# Mutating an antibody Fv against a UPF0278 family protein

The target is a DNA-binding protein of the UPF0278 family from Dyadobacter, possibly a single domain of it.

Target sequence: MDQLDSFDRDIHSMTGFIENIENALALLSLDCNADPAVYAELVRNKMDYAGLLEDVKKKREAYIVSRQQNATGKATAATKKEYDRRNKAYLSTRSNYLKPGDN

Starting Fv, numbered sequentially along each chain: VH: EVQLVESGGGLIQPGGSLRLSCSASEFFSYIDQFTWVRQAPGKGLEWVSIIRPYGRTNYADSVKGRFSISRDDSRNTLYLQMNSLRAEDTAVYYCARLYISPEGSFLAGALDIWGQGTMVTVSS VL: QSALTQPPSASGSPGQSVTISCTGTRSDVGLGNSISWYQQHPGKAPKLIISEGSKRPSGVPARFSGSKSGNRASLTVSGLQTEDEADYYCSSSSLLLSKVVFGTGTKVTVL

Modelled complex:
Amino acid sequence: MDQLDSFDRDIHSMTGFIENIENALALLSLDCNADPAVYAELVRNKMDYAGLLEDVKKKREAYIVSRQQNATGKATAATKKEYDRRNKAYLSTRSNYLKPGDN
Amino acid sequence: EVQLVESGGGLIQPGGSLRLSCSASEFFSYIDQFTWVRQAPGKGLEWVSIIRPYGRTNYADSVKGRFSISRDDSRNTLYLQMNSLRAEDTAVYYCARLYISPEGSFLAGALDIWGQGTMVTVSS
Amino acid sequence: QSALTQPPSASGSPGQSVTISCTGTRSDVGLGNSISWYQQHPGKAPKLIISEGSKRPSGVPARFSGSKSGNRASLTVSGLQTEDEADYYCSSSSLLLSKVVFGTGTKVTVL
């Protein structure tokens, strides 16, 4: 599983958790027999998942930036490797231009 | 698939301490929740503890104040520290993953992956 | 801590059906709680066989079915086979997800 897919799955799940908690809170606010401790715990759970959702979004963005920096670094290294390869071939060809055979 | 393996069980005298470990075969997700469930010989399943995101924990009344659940995400390992052990704590201890379906009855989960269990015997 | 009530035992002959009840309070079962069922053979870890009241995980035979009405959930094992002889537990997790409640357990015997 790609790391981005894992972040996206978790973000989707936490968004759904938050929505369902909001629905449950709405139902409990209409129930005159509801236990206030249950309501309070659901509010706490919503806050936890909202914070976790923001944390995962930040980690996902940091991962994307890091992945782009690594790809840029790899491209830079490949460009230098190609330059070095071409320069070596040029110098070898130039050396062969001189006529051997006196030896 | 994820696998859970418990270890750390053994024979201990009353008042002693043990730490149980539960190793996961794969990386913990941010939304994964874990439980400890125990079963005394010949008895039913009894929930012991849960650990949720941000380290929020809860315990059965019978172990509250004596047991402590924790997780180390860098090692993919769950722990149960058991202090002041009593004879009635004698049981097989299972770790299990609590799975919550994003599409179903949200906030209601099931224990979809269980370890094999580790035996704790508290006896003089 | 409360427990969900199950009959201590149930039995049937091969090919028959067995139904196990699981009863709790309104807060444990009746508020949209998810009910799950676990099968445990002697010396083995429990195995999830029904989640969310009626869903079967991959690899669980179709002869296992679950239902829920009010404060009561039921597990039915149809076409009973000898390997179905095991202990069965229901469980509820609440909207709080801060605890898990197990049933008292039912030993199913295949005659």

All structures and binding effects here come from a computer model, not from measurements.

## 1. VH Gln33Phe and VH Pro102Leu

With VH Gln33Phe in CDR-H1 and VH Pro102Leu in CDR-H3, predicted affinity decreases. In the starting design, VH Gln33 hydrogen-bonds to the target's Tyr49, and VH Pro102 rests against its Ser13.

The model cannot place this variant with confidence. Phenylalanine has no side-chain hydrogen-bonding group and leucine lacks proline's backbone constraint, so either could be responsible. The starting Fv remains the working design.

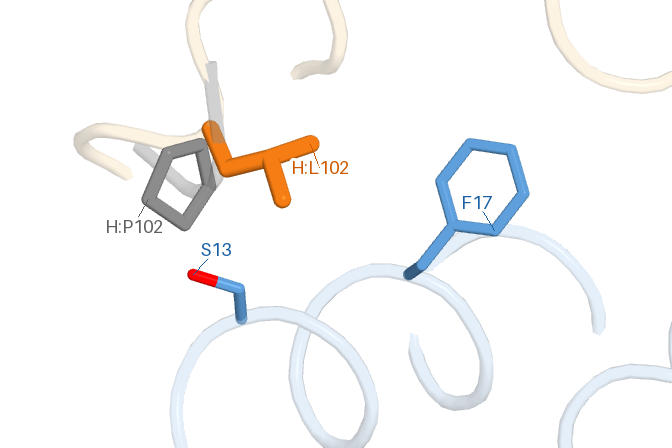
VH Pro102Leu near Ser13 and Phe17, with the old side chain in gray, the new one in orange and target residues in blue. In every panel, a dashed line is a polar contact in that particular model; the discussion ignores those that don't recur across predictions.

## 2. VH Tyr54Arg

VH Tyr54Arg, in CDR-H2, leaves predicted affinity about the same. The tyrosine lies along the target's Asp48, Gly51 and Leu52, hydrogen-bonding to Asp55 and to the backbone of Gly51 and Leu52.

Arginine covers the same helical patch, loses the bond to Leu52 and forms a salt bridge with Asp55. A long side chain with a polar tip seems to fit in either form. The tyrosine stays.

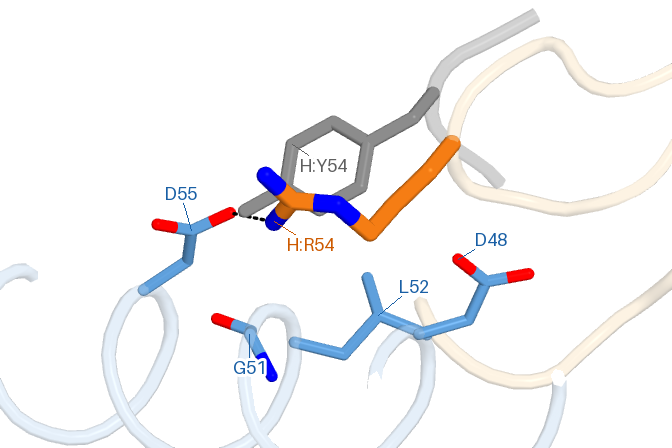
VH Tyr54Arg beside Asp48, Gly51, Leu52 and Asp55, with the old binder laid onto the new pose.

## 3. VH Pro53Asn and VH Pro102Phe

Combining VH Pro53Asn with VH Pro102Phe is predicted to weaken binding. VH Pro53, in CDR-H2, sits against the target's Leu52, while VH Pro102 meets Ser13.

No reliable pose emerges. A polar amide may be a poor neighbor for leucine, or the phenyl ring may crowd CDR-H3, but the pair cannot tell us which. Both prolines are retained.

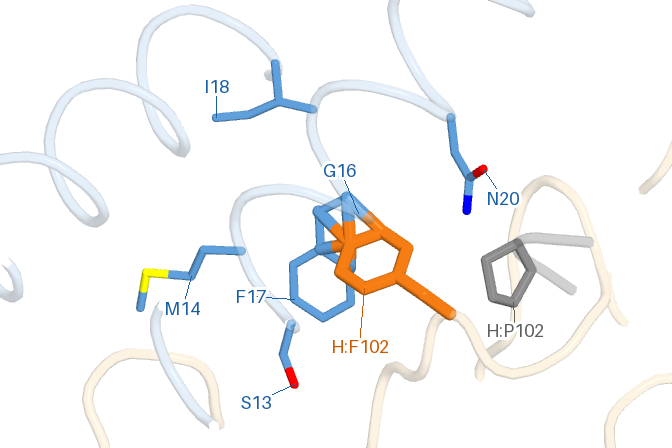
VH Pro102Phe among target residues including Ser13, Met14, Phe17 and Asn20.

## 4. VH Arg56Asn

The Fv carrying VH Arg56Asn is less likely to bind, by the model. This CDR-H2 arginine forms a salt bridge with the target's Asp48 and a hydrogen bond with Asn45, despite lying against the like-charged Arg44.

With asparagine, the binding pose becomes uncertain. The shorter, neutral side chain cannot make that salt bridge, which suggests the arginine's reach and charge outweigh any repulsion. VH Arg56 stays.

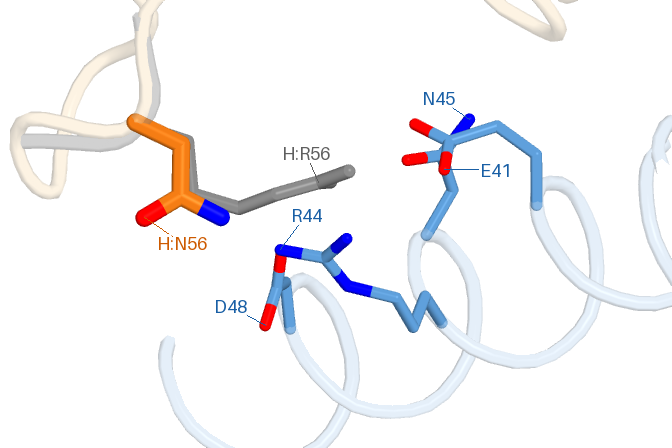
VH Arg56Asn near Glu41, Arg44, Asn45 and Asp48, with the variant laid onto the earlier pose.

## 5. VH Phe106Leu

Predicted affinity barely moves with VH Phe106Leu in CDR-H3. The phenylalanine touches the target's Asn20; in a shifted pose, leucine instead meets Phe17, Ile21 and Tyr49.

Those greasy neighbors suit leucine, and the VH Gly104 backbone gains a hydrogen bond to Asn20. However, VH Arg56 stops packing against Asp48, so gains and losses may cancel. The mutation is not kept.

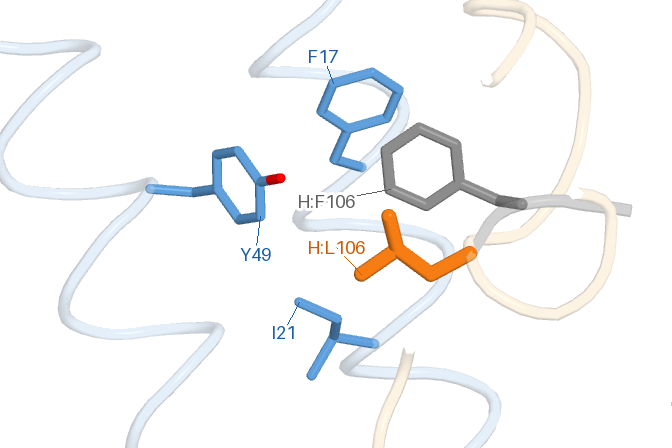
VH Phe106Leu with Phe17, Ile21 and Tyr49, with the old binder laid onto the new pose.

## 6. VH Pro53Glu and VH Arg56Lys

Together, VH Pro53Glu and VH Arg56Lys are predicted to destabilize the complex. The original residues contact the target's Leu52 and its Arg44, Asn45 and Asp48 patch, respectively, but the variant has no dependable pose.

Glutamate brings charge to a hydrophobic contact. Lysine stays positive but lacks arginine's broad hydrogen-bonding head. Either might hurt, and neither is adopted.

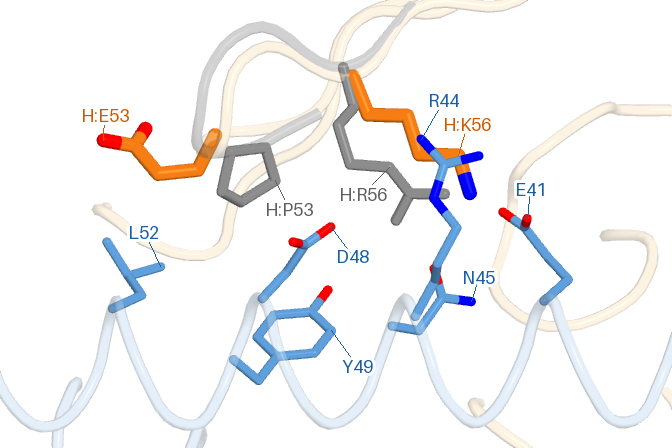
VH Arg56Lys and VH Pro53Glu near Arg44, Asn45, Asp48 and Leu52, with the variant laid onto the earlier pose.

## 7. VH Arg52Lys and VH Pro53Tyr

VH Arg52Lys with VH Pro53Tyr has little effect on predicted binding. In CDR-H2, the lysine preserves the arginine's hydrogen bond to the target's Asn45 but loses its salt bridge with Glu41. The tyrosine gives up Leu52 and only grazes Leu91.

The pose shifts, bringing VH Tyr30 onto Leu52 and VH Pro102 onto Phe17, which may compensate. The working design is unchanged.

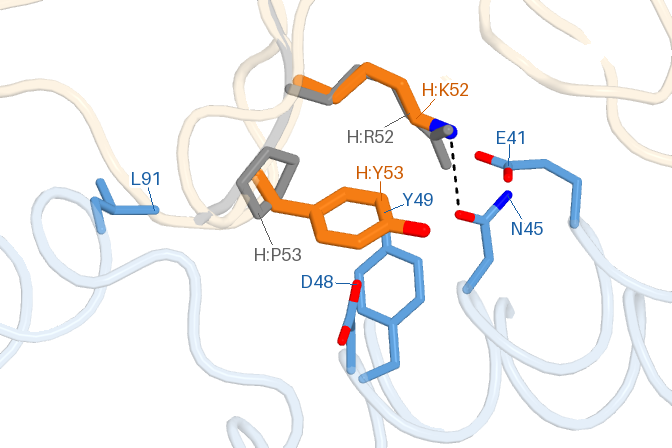
VH Pro53Tyr and VH Arg52Lys near Glu41, Asn45, Tyr49 and Leu91, with the old binder laid onto the new pose.

## 8. VH Tyr54Phe and VH Pro102Trp

Predicted affinity falls with VH Tyr54Phe and VH Pro102Trp, and the model finds no convincing pose. Phenylalanine removes the hydroxyl available for bonding around the target's Asp55, while tryptophan adds considerable bulk near Ser13.

Every larger replacement for VH Pro102 so far has left the pose uncertain, though always alongside another mutation. Both changes are dropped.

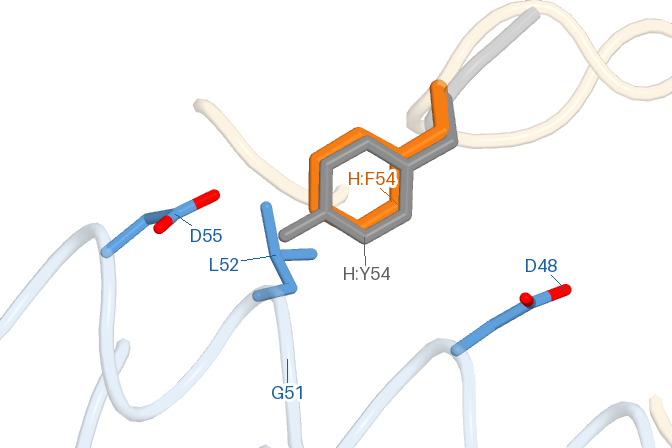
VH Tyr54Phe beside Asp48, Gly51, Leu52 and Asp55, with the variant laid onto the earlier pose.

## 9. VH Pro53Val and VL Ser98Thr

VH Pro53Val and VL Ser98Thr are together predicted to strengthen binding. Valine keeps proline's contact with the target's Leu52 and adds Tyr49. The pose shifts, and VH Pro102 picks up Phe17. In CDR-L3, threonine only brushes Glu41, as serine did.

A compact hydrophobic side chain against Tyr49 and Leu52 is a plausible explanation, although neither mutation is tested alone. Both enter the working design.

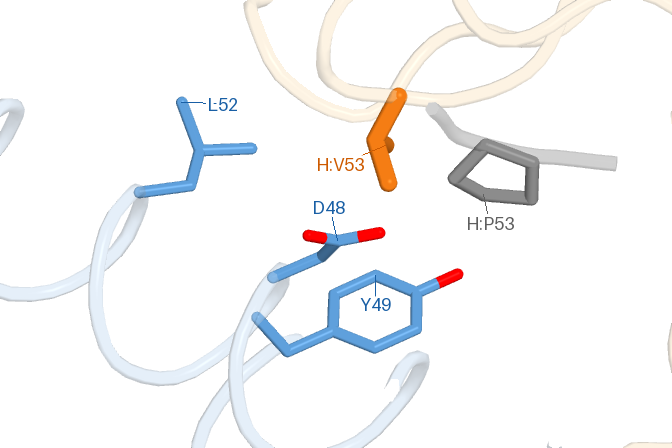
VH Pro53Val beside Asp48, Tyr49 and Leu52.

## 10. VH Ile31His

With VH Ile31His in CDR-H1, predicted affinity decreases sharply. Isoleucine nestles against the target's Asp10, Met14 and Phe17. Histidine keeps Phe17 and hydrogen-bonds to Asp10, but loses Met14.

New polar contacts elsewhere, including VH Tyr30 with Lys59, do not rescue it. This spot appears to value hydrophobic fit above an extra hydrogen bond, and the isoleucine stays.

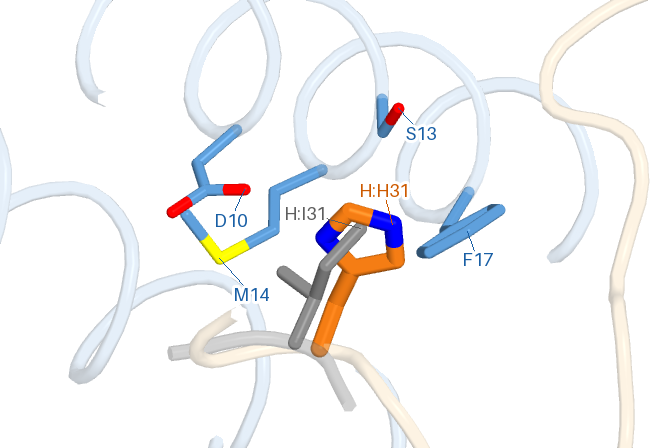
VH Ile31His with Asp10, Ser13, Met14 and Phe17.

## 11. VH Ile100Trp

VH Ile100Trp, in CDR-H3, makes the Fv much less likely to bind, by the model. Both side chains touch the target's Phe17, but the pose moves with tryptophan. VH Pro102 trades Phe17 for His12, and VH Tyr54 loses its packing against Gly51.

The large ring probably needs more room than this spot offers. It is not carried forward.

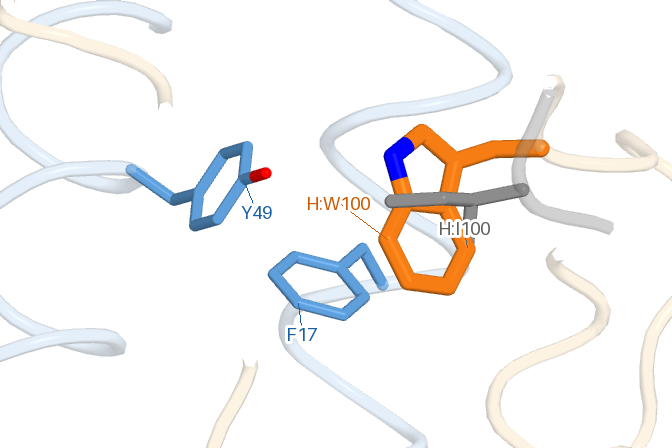
VH Ile100Trp next to Phe17 and Tyr49.

## 12. VH Ser29Trp and VH Gly55Leu

The pair VH Ser29Trp and VH Gly55Leu is predicted to destabilize the complex substantially. The CDR-H1 serine skims the target's Asp10, Arg94 and Ser95, whereas tryptophan finds no lasting partner. In CDR-H2, glycine's faint contact with Tyr97 gives way to leucine against Ser95.

As the pose shifts, VH Tyr30 loses Lys59 and VH Tyr54 stops packing on Gly51. Added bulk or the loss of glycine's flexibility could be the cause. Neither mutation is kept.

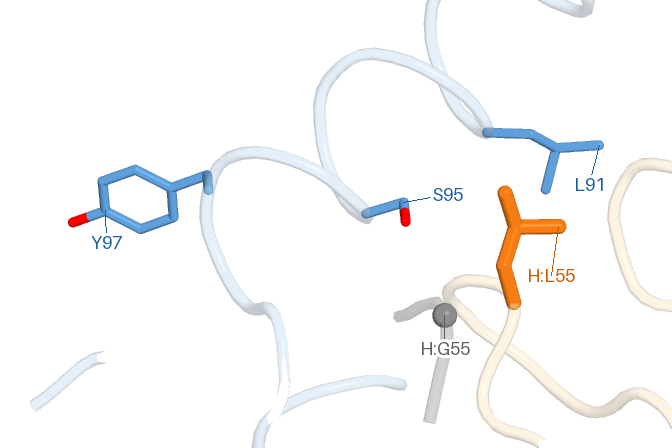
VH Gly55Leu near Leu91, Ser95 and Tyr97.

## 13. VH Ser29Tyr

On its own, VH Ser29Tyr is predicted to weaken binding. Tyrosine reaches the target's Arg9, and VH Tyr30 and VH Phe106 gain Leu91 and Leu27, respectively. Meanwhile, VH Tyr30 leaves Lys59 and VH Tyr54 lets go of Gly51.

As with the previous variant, a large aromatic here may unsettle its neighbors. The serine remains.

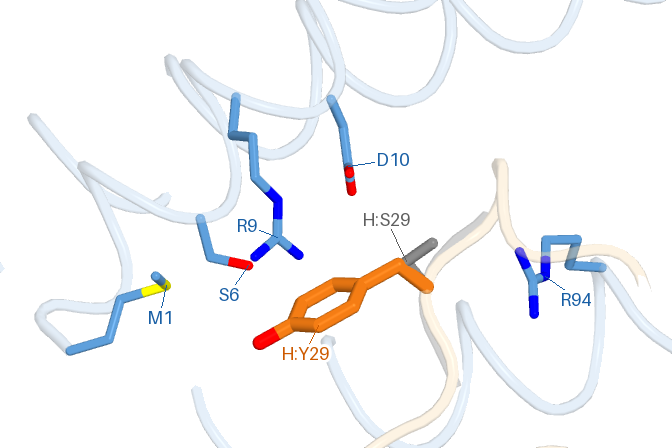
VH Ser29Tyr among Met1, Ser6, Arg9, Asp10 and Arg94.

## 14. VL Leu96Asp

Predicted affinity increases with VL Leu96Asp in CDR-L3. Leucine lies against the target's Val38, Glu41 and Leu42, with a backbone hydrogen bond to Asn45. Aspartate keeps all but Val38.

These local contacts do not explain the gain, especially with an acid now beside Glu41. Elsewhere, VH Pro102 gains His12, VH Phe106 gains Leu27 and VL Arg26 forms a salt bridge with Asp31, while VH Tyr54 loses Gly51. That bridge also appears in variants predicted to bind far more weakly, so it is not enough alone. VL Asp96 joins the working design.

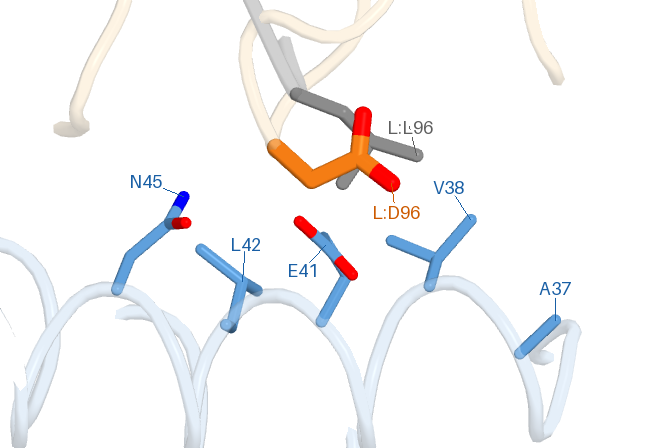
VL Leu96Asp with Ala37, Val38, Glu41, Leu42 and Asn45.

## 15. VH Ile100Ser and VH Phe106Tyr

VH Ile100Ser with VH Phe106Tyr leaves the predicted stability of the complex essentially unchanged. Serine still touches the target's Phe17. Tyrosine holds on to Ala24 and Leu27 but loses Asn23, and a few neighboring contacts fade, including VH Leu107 with Phe17.

In this pairing at least, VH position 100 tolerates shrinking, unlike the earlier enlargement. Neither mutation is adopted.

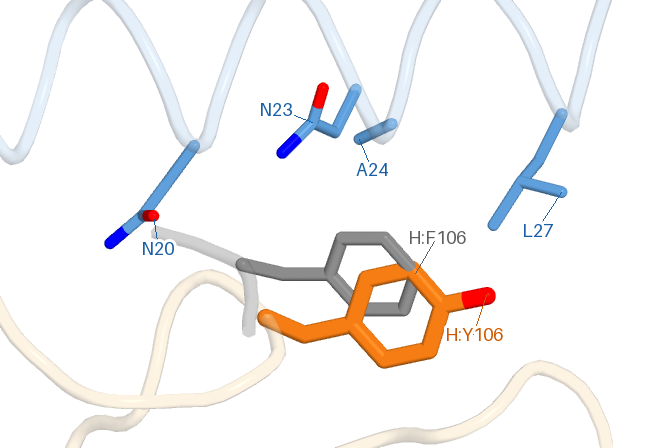
VH Phe106Tyr beside Asn20, Asn23, Ala24 and Leu27.

## 16. VH Leu107Met

The Fv with VH Leu107Met in CDR-H3 is about as likely to bind, by the model. Flexible methionine keeps leucine's contacts with the target's Phe17 and Ile21 and extends to Asn20 and Tyr49.

The pose shifts, however, separating VH Tyr30 from Tyr90, VH Tyr54 from Tyr97 and VH Asp73 from Ser95. Those losses may offset the wider local contact. Leucine stays.

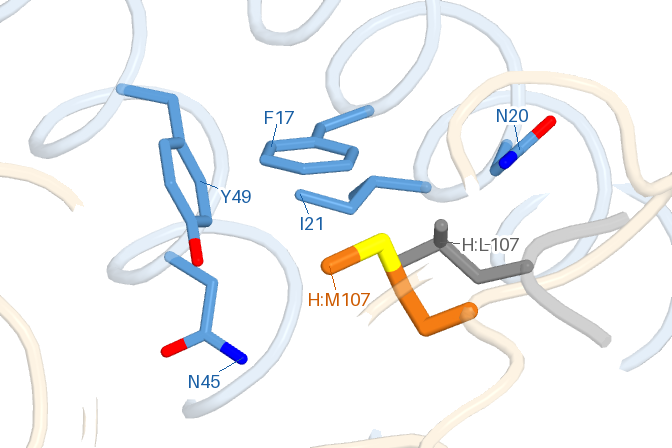
VH Leu107Met among Phe17, Asn20, Ile21, Asn45 and Tyr49.

## 17. VH Ser105Arg

VH Ser105Arg, in CDR-H3, is predicted to stabilize the complex. Serine makes only glancing contact with the target's Asn20 and Asn23. Arginine packs against Asn23, and its backbone hydrogen-bonds to both asparagines.

No salt bridge is involved, so the benefit may come from seating the loop better on this helix. VH Gln33 also regains its bond to Tyr49 and the VH Tyr30 backbone bonds to Arg94, though VH Tyr30 loses Leu52. The mutation is carried forward.

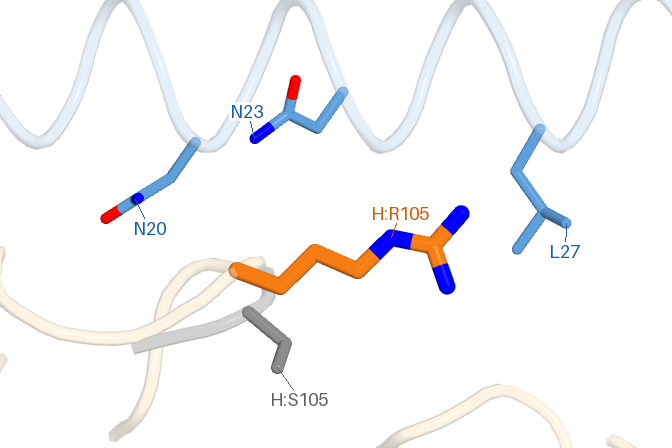
VH Ser105Arg beside Asn20, Asn23 and Leu27.

## 18. VL Pro57Ala

VL Pro57Ala, in CDR-L2, makes no appreciable difference to predicted affinity. Neither residue has a persistent contact with the target, which fits the outcome. Across the interface, VH Tyr30 exchanges Tyr90 and Arg94 for Lys59. The proline is retained.

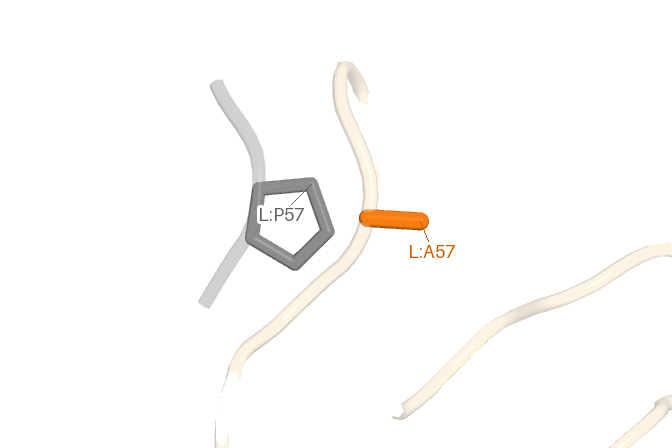
VL Pro57Ala, with no target residue close enough to draw.

## The final design

The best design comes from variant 17 and carries VH Pro53Val, VH Ser105Arg, VL Leu96Asp and VL Ser98Thr. Its predicted binding is far stronger than that of the starting Fv, and the model is confident in its interface.

Final sequences: VH: EVQLVESGGGLIQPGGSLRLSCSASEFFSYIDQFTWVRQAPGKGLEWVSIIRVYGRTNYADSVKGRFSISRDDSRNTLYLQMNSLRAEDTAVYYCARLYISPEGRFLAGALDIWGQGTMVTVSS VL: QSALTQPPSASGSPGQSVTISCTGTRSDVGLGNSISWYQQHPGKAPKLIISEGSKRPSGVPARFSGSKSGNRASLTVSGLQTEDEADYYCSSSSLDLTKVVFGTGTKVTVL

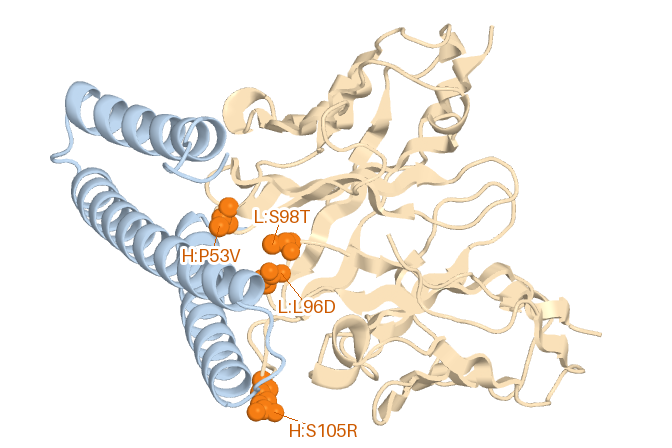
The final complex, with the target in pale blue, the binder in pale orange and mutated side chains as orange spheres.

## What this target wants from a binder

The predictions favor modestly sized hydrophobic side chains against the target's helices: isoleucine at VH 31 for Met14 and Phe17, valine at VH 53 for Tyr49 and Leu52, and leucine or methionine at VH 107 for Phe17 and Ile21. Aromatics at VH 30 and VH 106 cover the patches around Phe7 and Leu27.

Around these, the model favors polar partners. VH Arg56 pairs with Asp48, VH Arg52 with Glu41 and VH Gln33 with Tyr49, while VH 54 accepts tyrosine or arginine. Arginine is preferred to serine at VH 105, where the backbone engages Asn20 and Asn23. Aspartate is preferred to leucine at VL 96, for reasons the contacts leave open.

The predictions argue against large aromatics at VH 29, tryptophan at VH 100, histidine at VH 31 and asparagine at VH 56. Enlarging VH Pro102 or putting asparagine or glutamate at VH 53 also looks risky, though that evidence comes only from paired mutations.